Point mutations in a minibinder against a LuxR family regulator

The target was a LuxR family transcriptional regulator from Rhodobacterales.

Target sequence: MAGQAEIQNKLAALMALAPMGFAMALHVRFTTPTFLFQTYDRKWLDVYTKRGYVMSDPAVHWGFENRGVRTWTELAYMDTAGVFKAAAEHNLNYGLICALGNDTSPSFCACACDKREFTQEETDEIMGHLNDIHALTDNLQSLSPETAAALKEMSVLYTHPSDS

Starting binder sequence: MTEEEKRKELLELINKAFEALKKLIEENGIKTDIDIEEIKEAIEKEVEEEPEDFDIDYFYIKLALSLLALFKLLKKQNQ

Computed backbone of the complex, before any changes:
């Protein structure tokens, strides 16, 4: 209960920091369910999914292989599929990929902005929120059934809030 | 989309994704004793078990992240 409210507050803070939305994957591995939060524009999410961009997205690959922060501009040199170019057609003109955790189950978050690069202060705040959520969800097996169910519900609501 | 259409689309995507994964494994010279077909079958079973009103877009991204995690593990085992 207390952990759920704190996670919700951190997600709300991220929504305020990323004007064009964010996508956050927590403790990613193939052996357990992935918690995934997405607040991007629905048209972009539909394009991203239909074109299978997750498999070629430089930010995703960087997040698996590295810890820290990079701008999408810094990663553009490896964007052979044109993912960032396509994102810009939907006003996701600037972005970050933030990654932390261990190599076998990293957590990472991609944040988007339409008007400018994120400032260092904004970047630090984003990393802080990701770190807090990562820590709050670090032992998924020890989460109460109520908290785990709430987290799953939040991940669905953020991804497709209007479809229900 | 009907439930049947959603499940058919996902099963086709899973097939394409695993063919791509096998190709990447081959291109990178990865050797493994992980049973890739068994994992594919388990994911196909998850598609069958999703409720009638499941969110196909959400499933797509979760699947892709799981596949990327699997690919990264396979690369590390080959190092």

All structures and binding effects described here come from computation rather than measurement.

The first step put tryptophan in place of the binder's Ser66, in helix 3, and predicted binding was essentially unaltered. Serine had rested against the target's loop residue Phe30. Tryptophan also reached Thr32 and Pro33 and hydrogen-bonded to the Arg29 backbone, to no evident benefit. The starting design remained the parent.

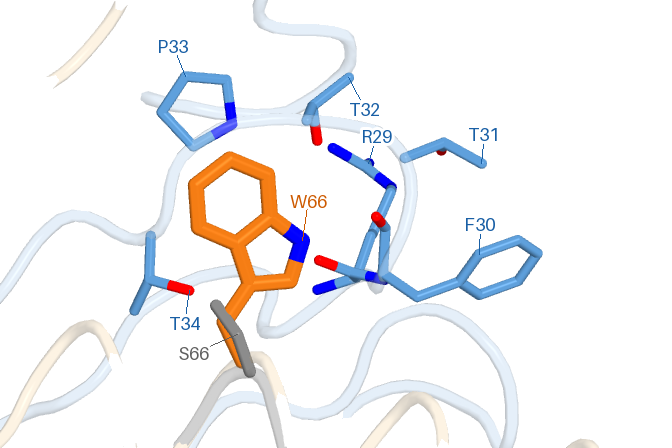
Tryptophan in place of binder Ser66 beside target Arg29, Phe30, Thr32 and Pro33, with the old side chain gray, the new one orange and target residues blue. Throughout, dashed lines are the polar contacts of just the one model drawn; some don't hold up in repeat predictions, and the text doesn't count them.

For glutamate in place of Ala69, also in helix 3, the binding outlook was likely neutral. The longer side chain extended alanine's contact with target Arg29 to Val28 and Phe64, but formed no salt bridge with the arginine. The parent was retained.

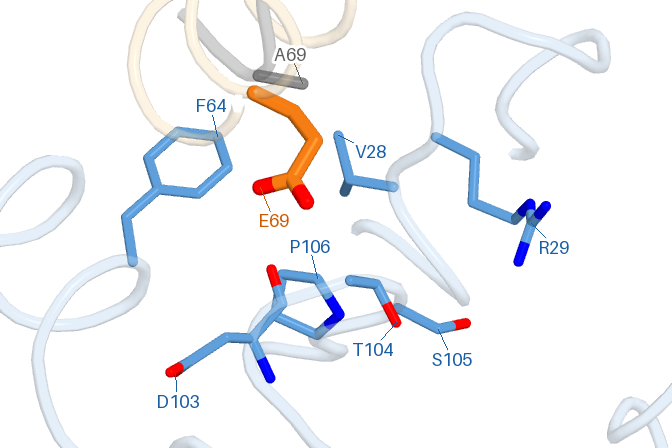
Glutamate in place of Ala69, with target Val28, Arg29 and Phe64.

The variant with lysine in place of Leu65 was predicted to bind far more weakly than the parent. Leucine had sat among the target's Val54, Phe64 and Phe108, whereas the variant could not be placed reliably on the target. Burying a charge in this hydrophobic patch was the probable cost.

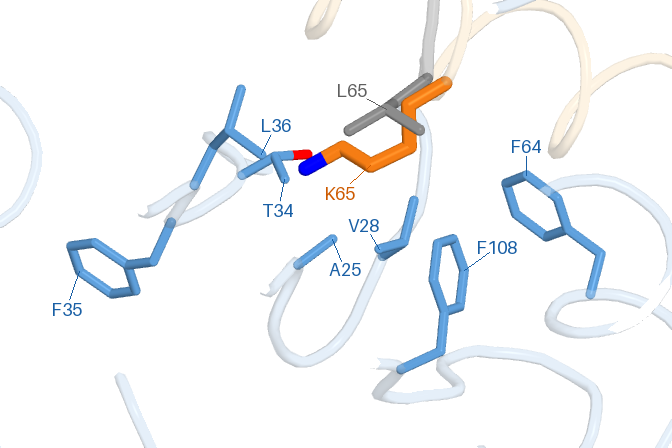
Lysine in place of Leu65, overlaid on the parent's pose, with target Phe64 and Phe108.

Histidine in place of Ile61 was classed as strongly affinity-enhancing in the predictions. It kept isoleucine's packing against target Leu36, Tyr48 and Val54 and added hydrogen bonds to Gln38 and Thr49. A ring bearing polar nitrogens plausibly suited this partly polar site. In helix 1, binder Leu13 and Lys16 also gained contacts, with target Thr49 and the Lys50 backbone respectively. This variant became the parent.

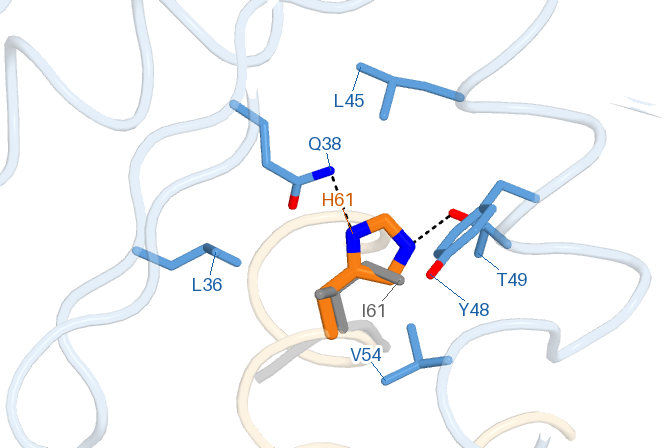
Histidine in place of Ile61, with target Leu36, Gln38, Tyr48, Thr49 and Val54.

The binder was next changed by asparagine in place of Ser66, with no net effect expected on binding. The amide stayed against target Phe30 and hydrogen-bonded to Thr34 and the Arg29 backbone. As with tryptophan, extra bonds to this loop apparently added little, and serine was kept.

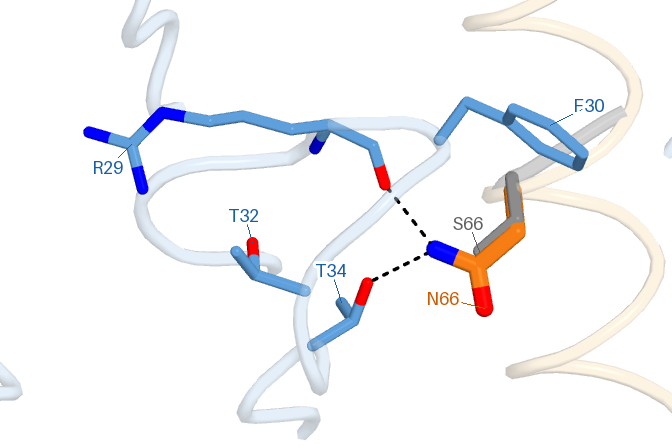
Asparagine in place of Ser66, with target Arg29, Phe30 and Thr34.

With lysine in place of the binder's His61, predicted binding was greatly reduced. Lysine still hydrogen-bonded to target Gln38 and Thr49, but it lost Tyr48 and Val54, and the binder shifted. Taken with isoleucine, this suggested that the site rewarded packing and hydrogen bonding together. Histidine was retained.

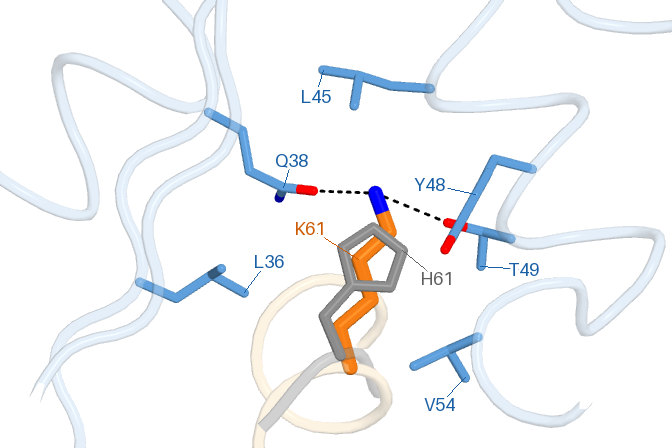
Lysine in place of binder His61, with target Gln38, Tyr48, Thr49 and Val54.

The binding outlook for alanine in place of Leu13 was likely negative. Leucine had leaned on target Thr49, while alanine made no lasting contact, presumably for lack of reach. Binder Lys16 and Ala20, in the same helix, also lost their contacts. The parent was unchanged.

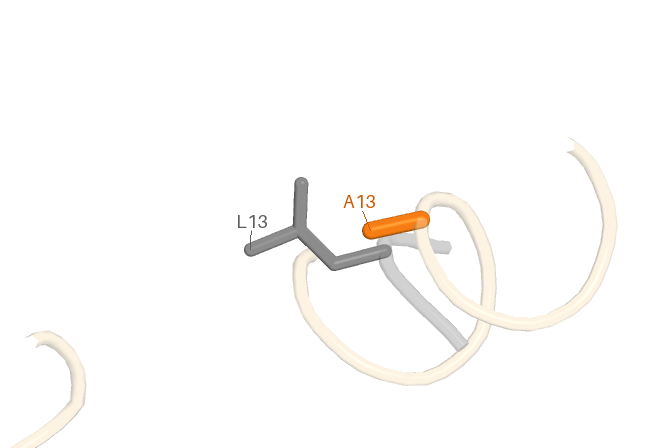
Alanine in place of Leu13, with the old binder overlaid on the new pose and no target residue near enough to draw.

Isoleucine in place of Lys76, near the end of helix 3, gave much weaker computed binding than the parent. A salt bridge to target Asp103 gave way to simple packing, and helix 1 contacts were lost. A hydrophobic group beside a carboxylate was probably a poor match, and lysine was kept.

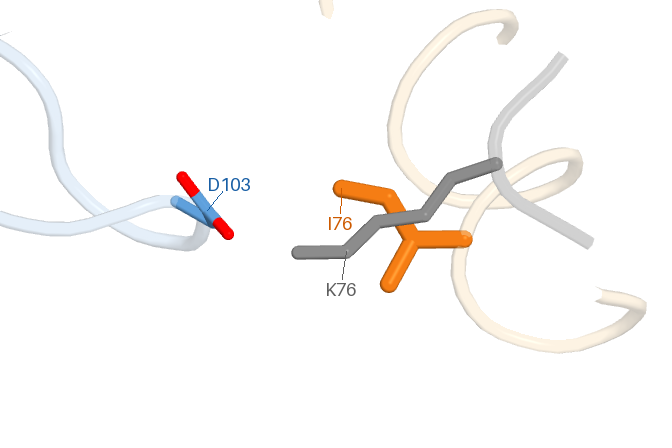
Isoleucine in place of Lys76, with target Asp103.

Glutamine in place of Tyr60 was predicted to be strongly affinity-lowering and was discarded. The aromatic ring, on helix 3, had covered target Thr49 and Gly52. Glutamine held no stable contact, suggesting that this surface needed a broad side chain.

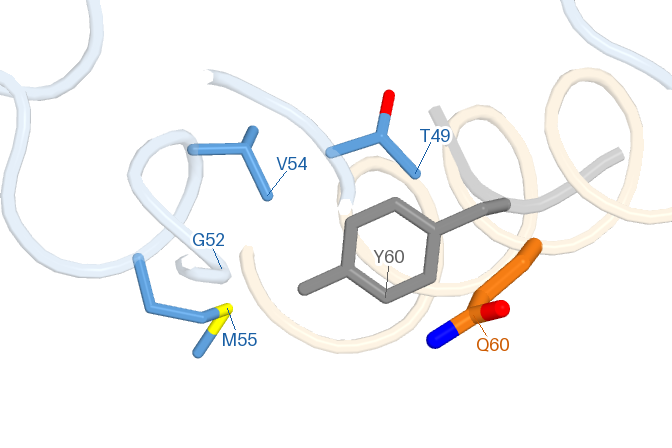
Glutamine in place of Tyr60, with target Thr49 and Gly52.

Another step introduced leucine in place of Ala20, and severe impairment of binding was predicted. Alanine had fitted against target Met55. Leucine made no persistent contact, and binder Leu13 and Lys16 disengaged too. The gap may have been too narrow for it, and alanine stayed.

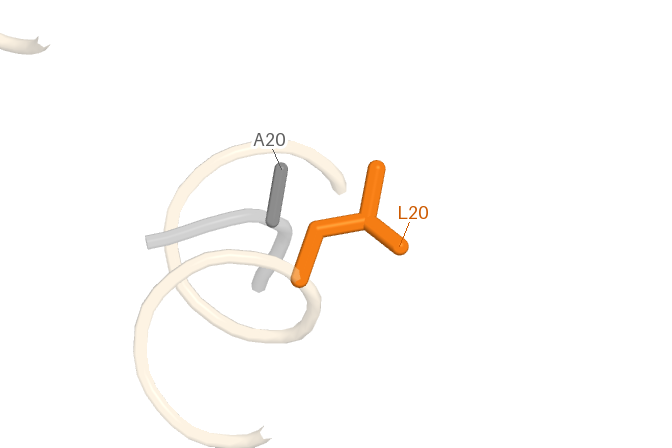
Leucine in place of Ala20, with the old binder overlaid on the new pose and no target residue within drawing range.

Following the introduction of leucine in place of Ala64, modelled binding was about the same. This helix 3 position kept its contacts with target Val54 and Met55 and added Gly52. Binder Leu13 and Lys16 again lost their contacts, so that loss did not always carry a net penalty. The parent stood.

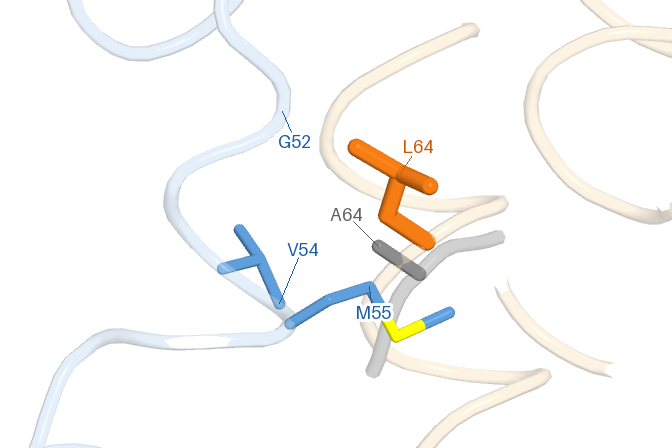
Leucine in place of Ala64, with target Gly52, Val54 and Met55.

For tyrosine in place of Leu67, the predicted outlook for binding was strongly negative. Leucine had only grazed target Phe30 and Met55, and tyrosine engaged neither consistently. Helix 1 contacts were lost, but the contacts did not readily explain so large a drop. Leucine was retained.

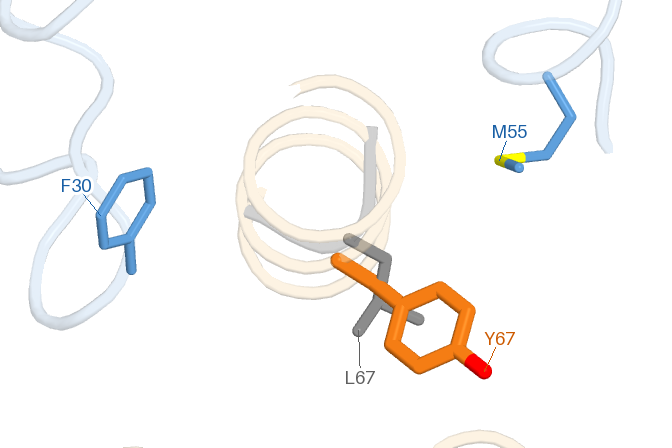
Tyrosine in place of Leu67, with target Phe30 and Met55.

The variant carrying phenylalanine in place of Lys62 was expected to bind far more weakly than the parent. Lysine had lain along target Thr34 and Leu36, and the variant yielded no dependable model of the complex. A rigid ring may not have fitted where a flexible chain did. The mutation was dropped.

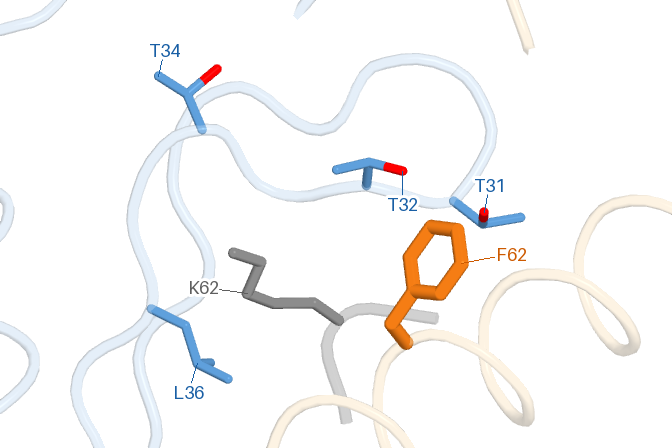
Phenylalanine in place of Lys62, with target Thr34 and Leu36.

Phenylalanine in place of Ala64 was computed to be markedly affinity-lowering and was not kept. It still touched target Val54 and Met55, but the binder moved, separating its Leu65 from target Phe108 and its Tyr58 from a hydrogen bond with Ser155. Since leucine had been tolerated, the ring probably exceeded the available space.

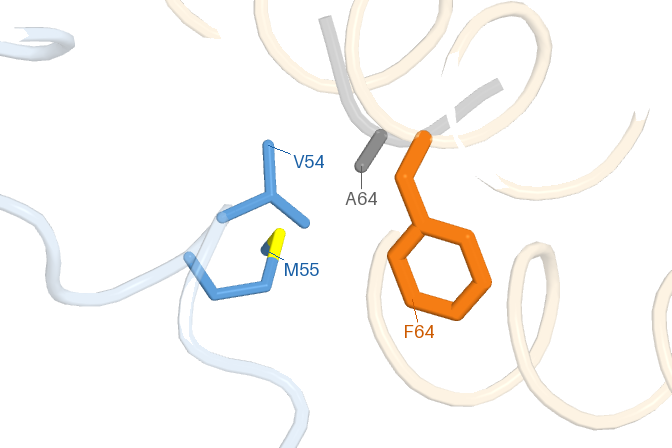
Phenylalanine in place of Ala64, with target Val54 and Met55.

The binder was then changed by proline in place of Asp57, and enhanced binding was predicted. Aspartate had hydrogen-bonded to target Thr49 but lay close to the like charge of Asp46. Proline packed against Arg42, Leu45 and Thr49. It likely relieved the repulsion, and proline is generally well tolerated at the start of a helix, as here in helix 3. The variant became the parent despite losing the bridge from binder Lys76 to target Asp103, which was thus not indispensable.

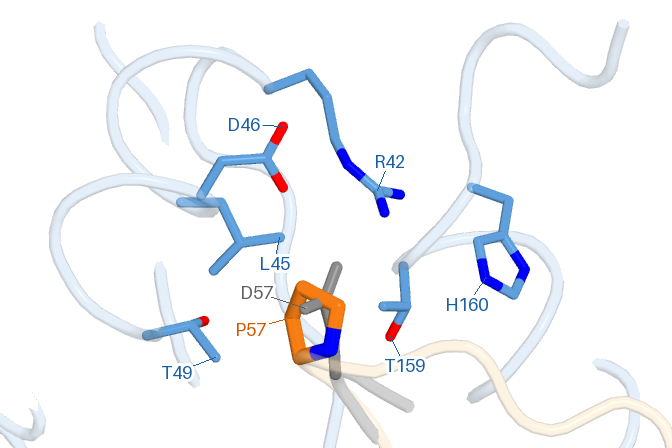
Proline in place of Asp57, with target Arg42, Leu45, Asp46 and Thr49.

With tyrosine in place of Lys72, predicted binding was enhanced. Lysine had packed against target Phe64 and Glu65 and formed a salt bridge with the latter. Tyrosine gave up the bridge but kept the packing, and both touched and hydrogen-bonded to the target's His61. Its ring and hydroxyl plausibly suited these aromatic and polar neighbors. The binder's Lys76 also regained Asp103, although its His61 lost the hydrogen bond to Thr49. The mutation was carried forward.

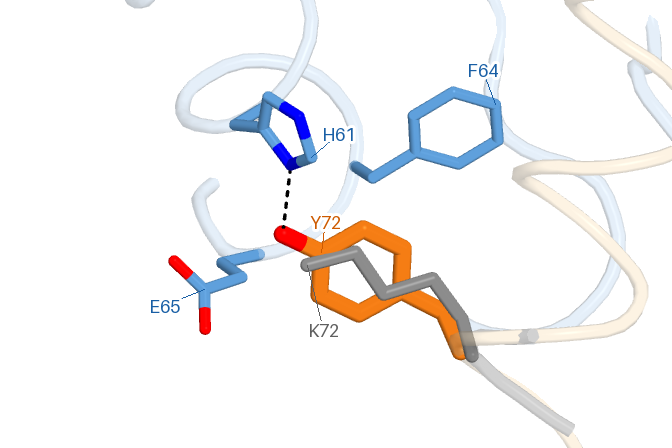
Tyrosine in place of Lys72, with target His61, Phe64 and Glu65.

The best design combined histidine in place of Ile61, proline in place of Asp57 and tyrosine in place of Lys72. It had a confidently modelled interface and was predicted to bind far better than the starting design.

Final binder sequence: MTEEEKRKELLELINKAFEALKKLIEENGIKTDIDIEEIKEAIEKEVEEEPEDFDIPYFYHKLALSLLALFYLLKKQNQ

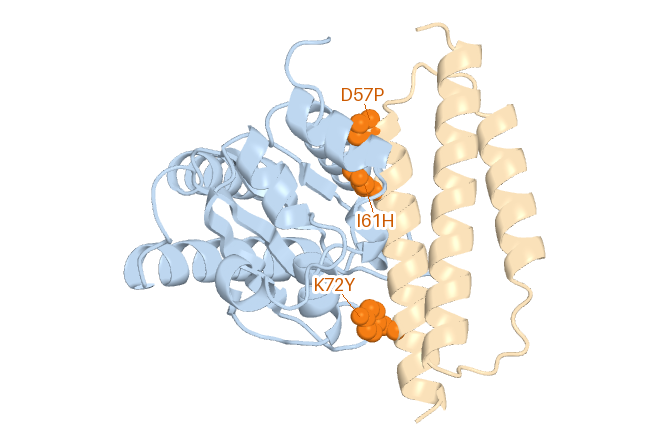
The final complex, with the target pale blue, the binder pale orange and the side chains that differ from the start as orange spheres.

Overall, the predictions favored an interface carried by the binder's helix 3, with hydrophobic Leu65 against target Phe64 and Phe108, and histidine at binder position 61 both packing on Tyr48 and Val54 and hydrogen-bonding to Gln38. They also favored proline at 57 near target Asp46, tyrosine at 60 over Gly52, tyrosine at 72 against the target's His61 and Phe64, and lysines at 62 and 76, the latter facing Asp103. Helix 1 gave support through a long nonpolar side chain at 13 and a small one at 20. Positions 66 and 69 tolerated the changes tried, without gain. The features to avoid, by these predictions, were lysine at 61 or 65, an acid at 57, a hydrophobic residue at 76, added bulk at 20, loss of the ring at 60, and aromatic rings at 62, 64 or 67.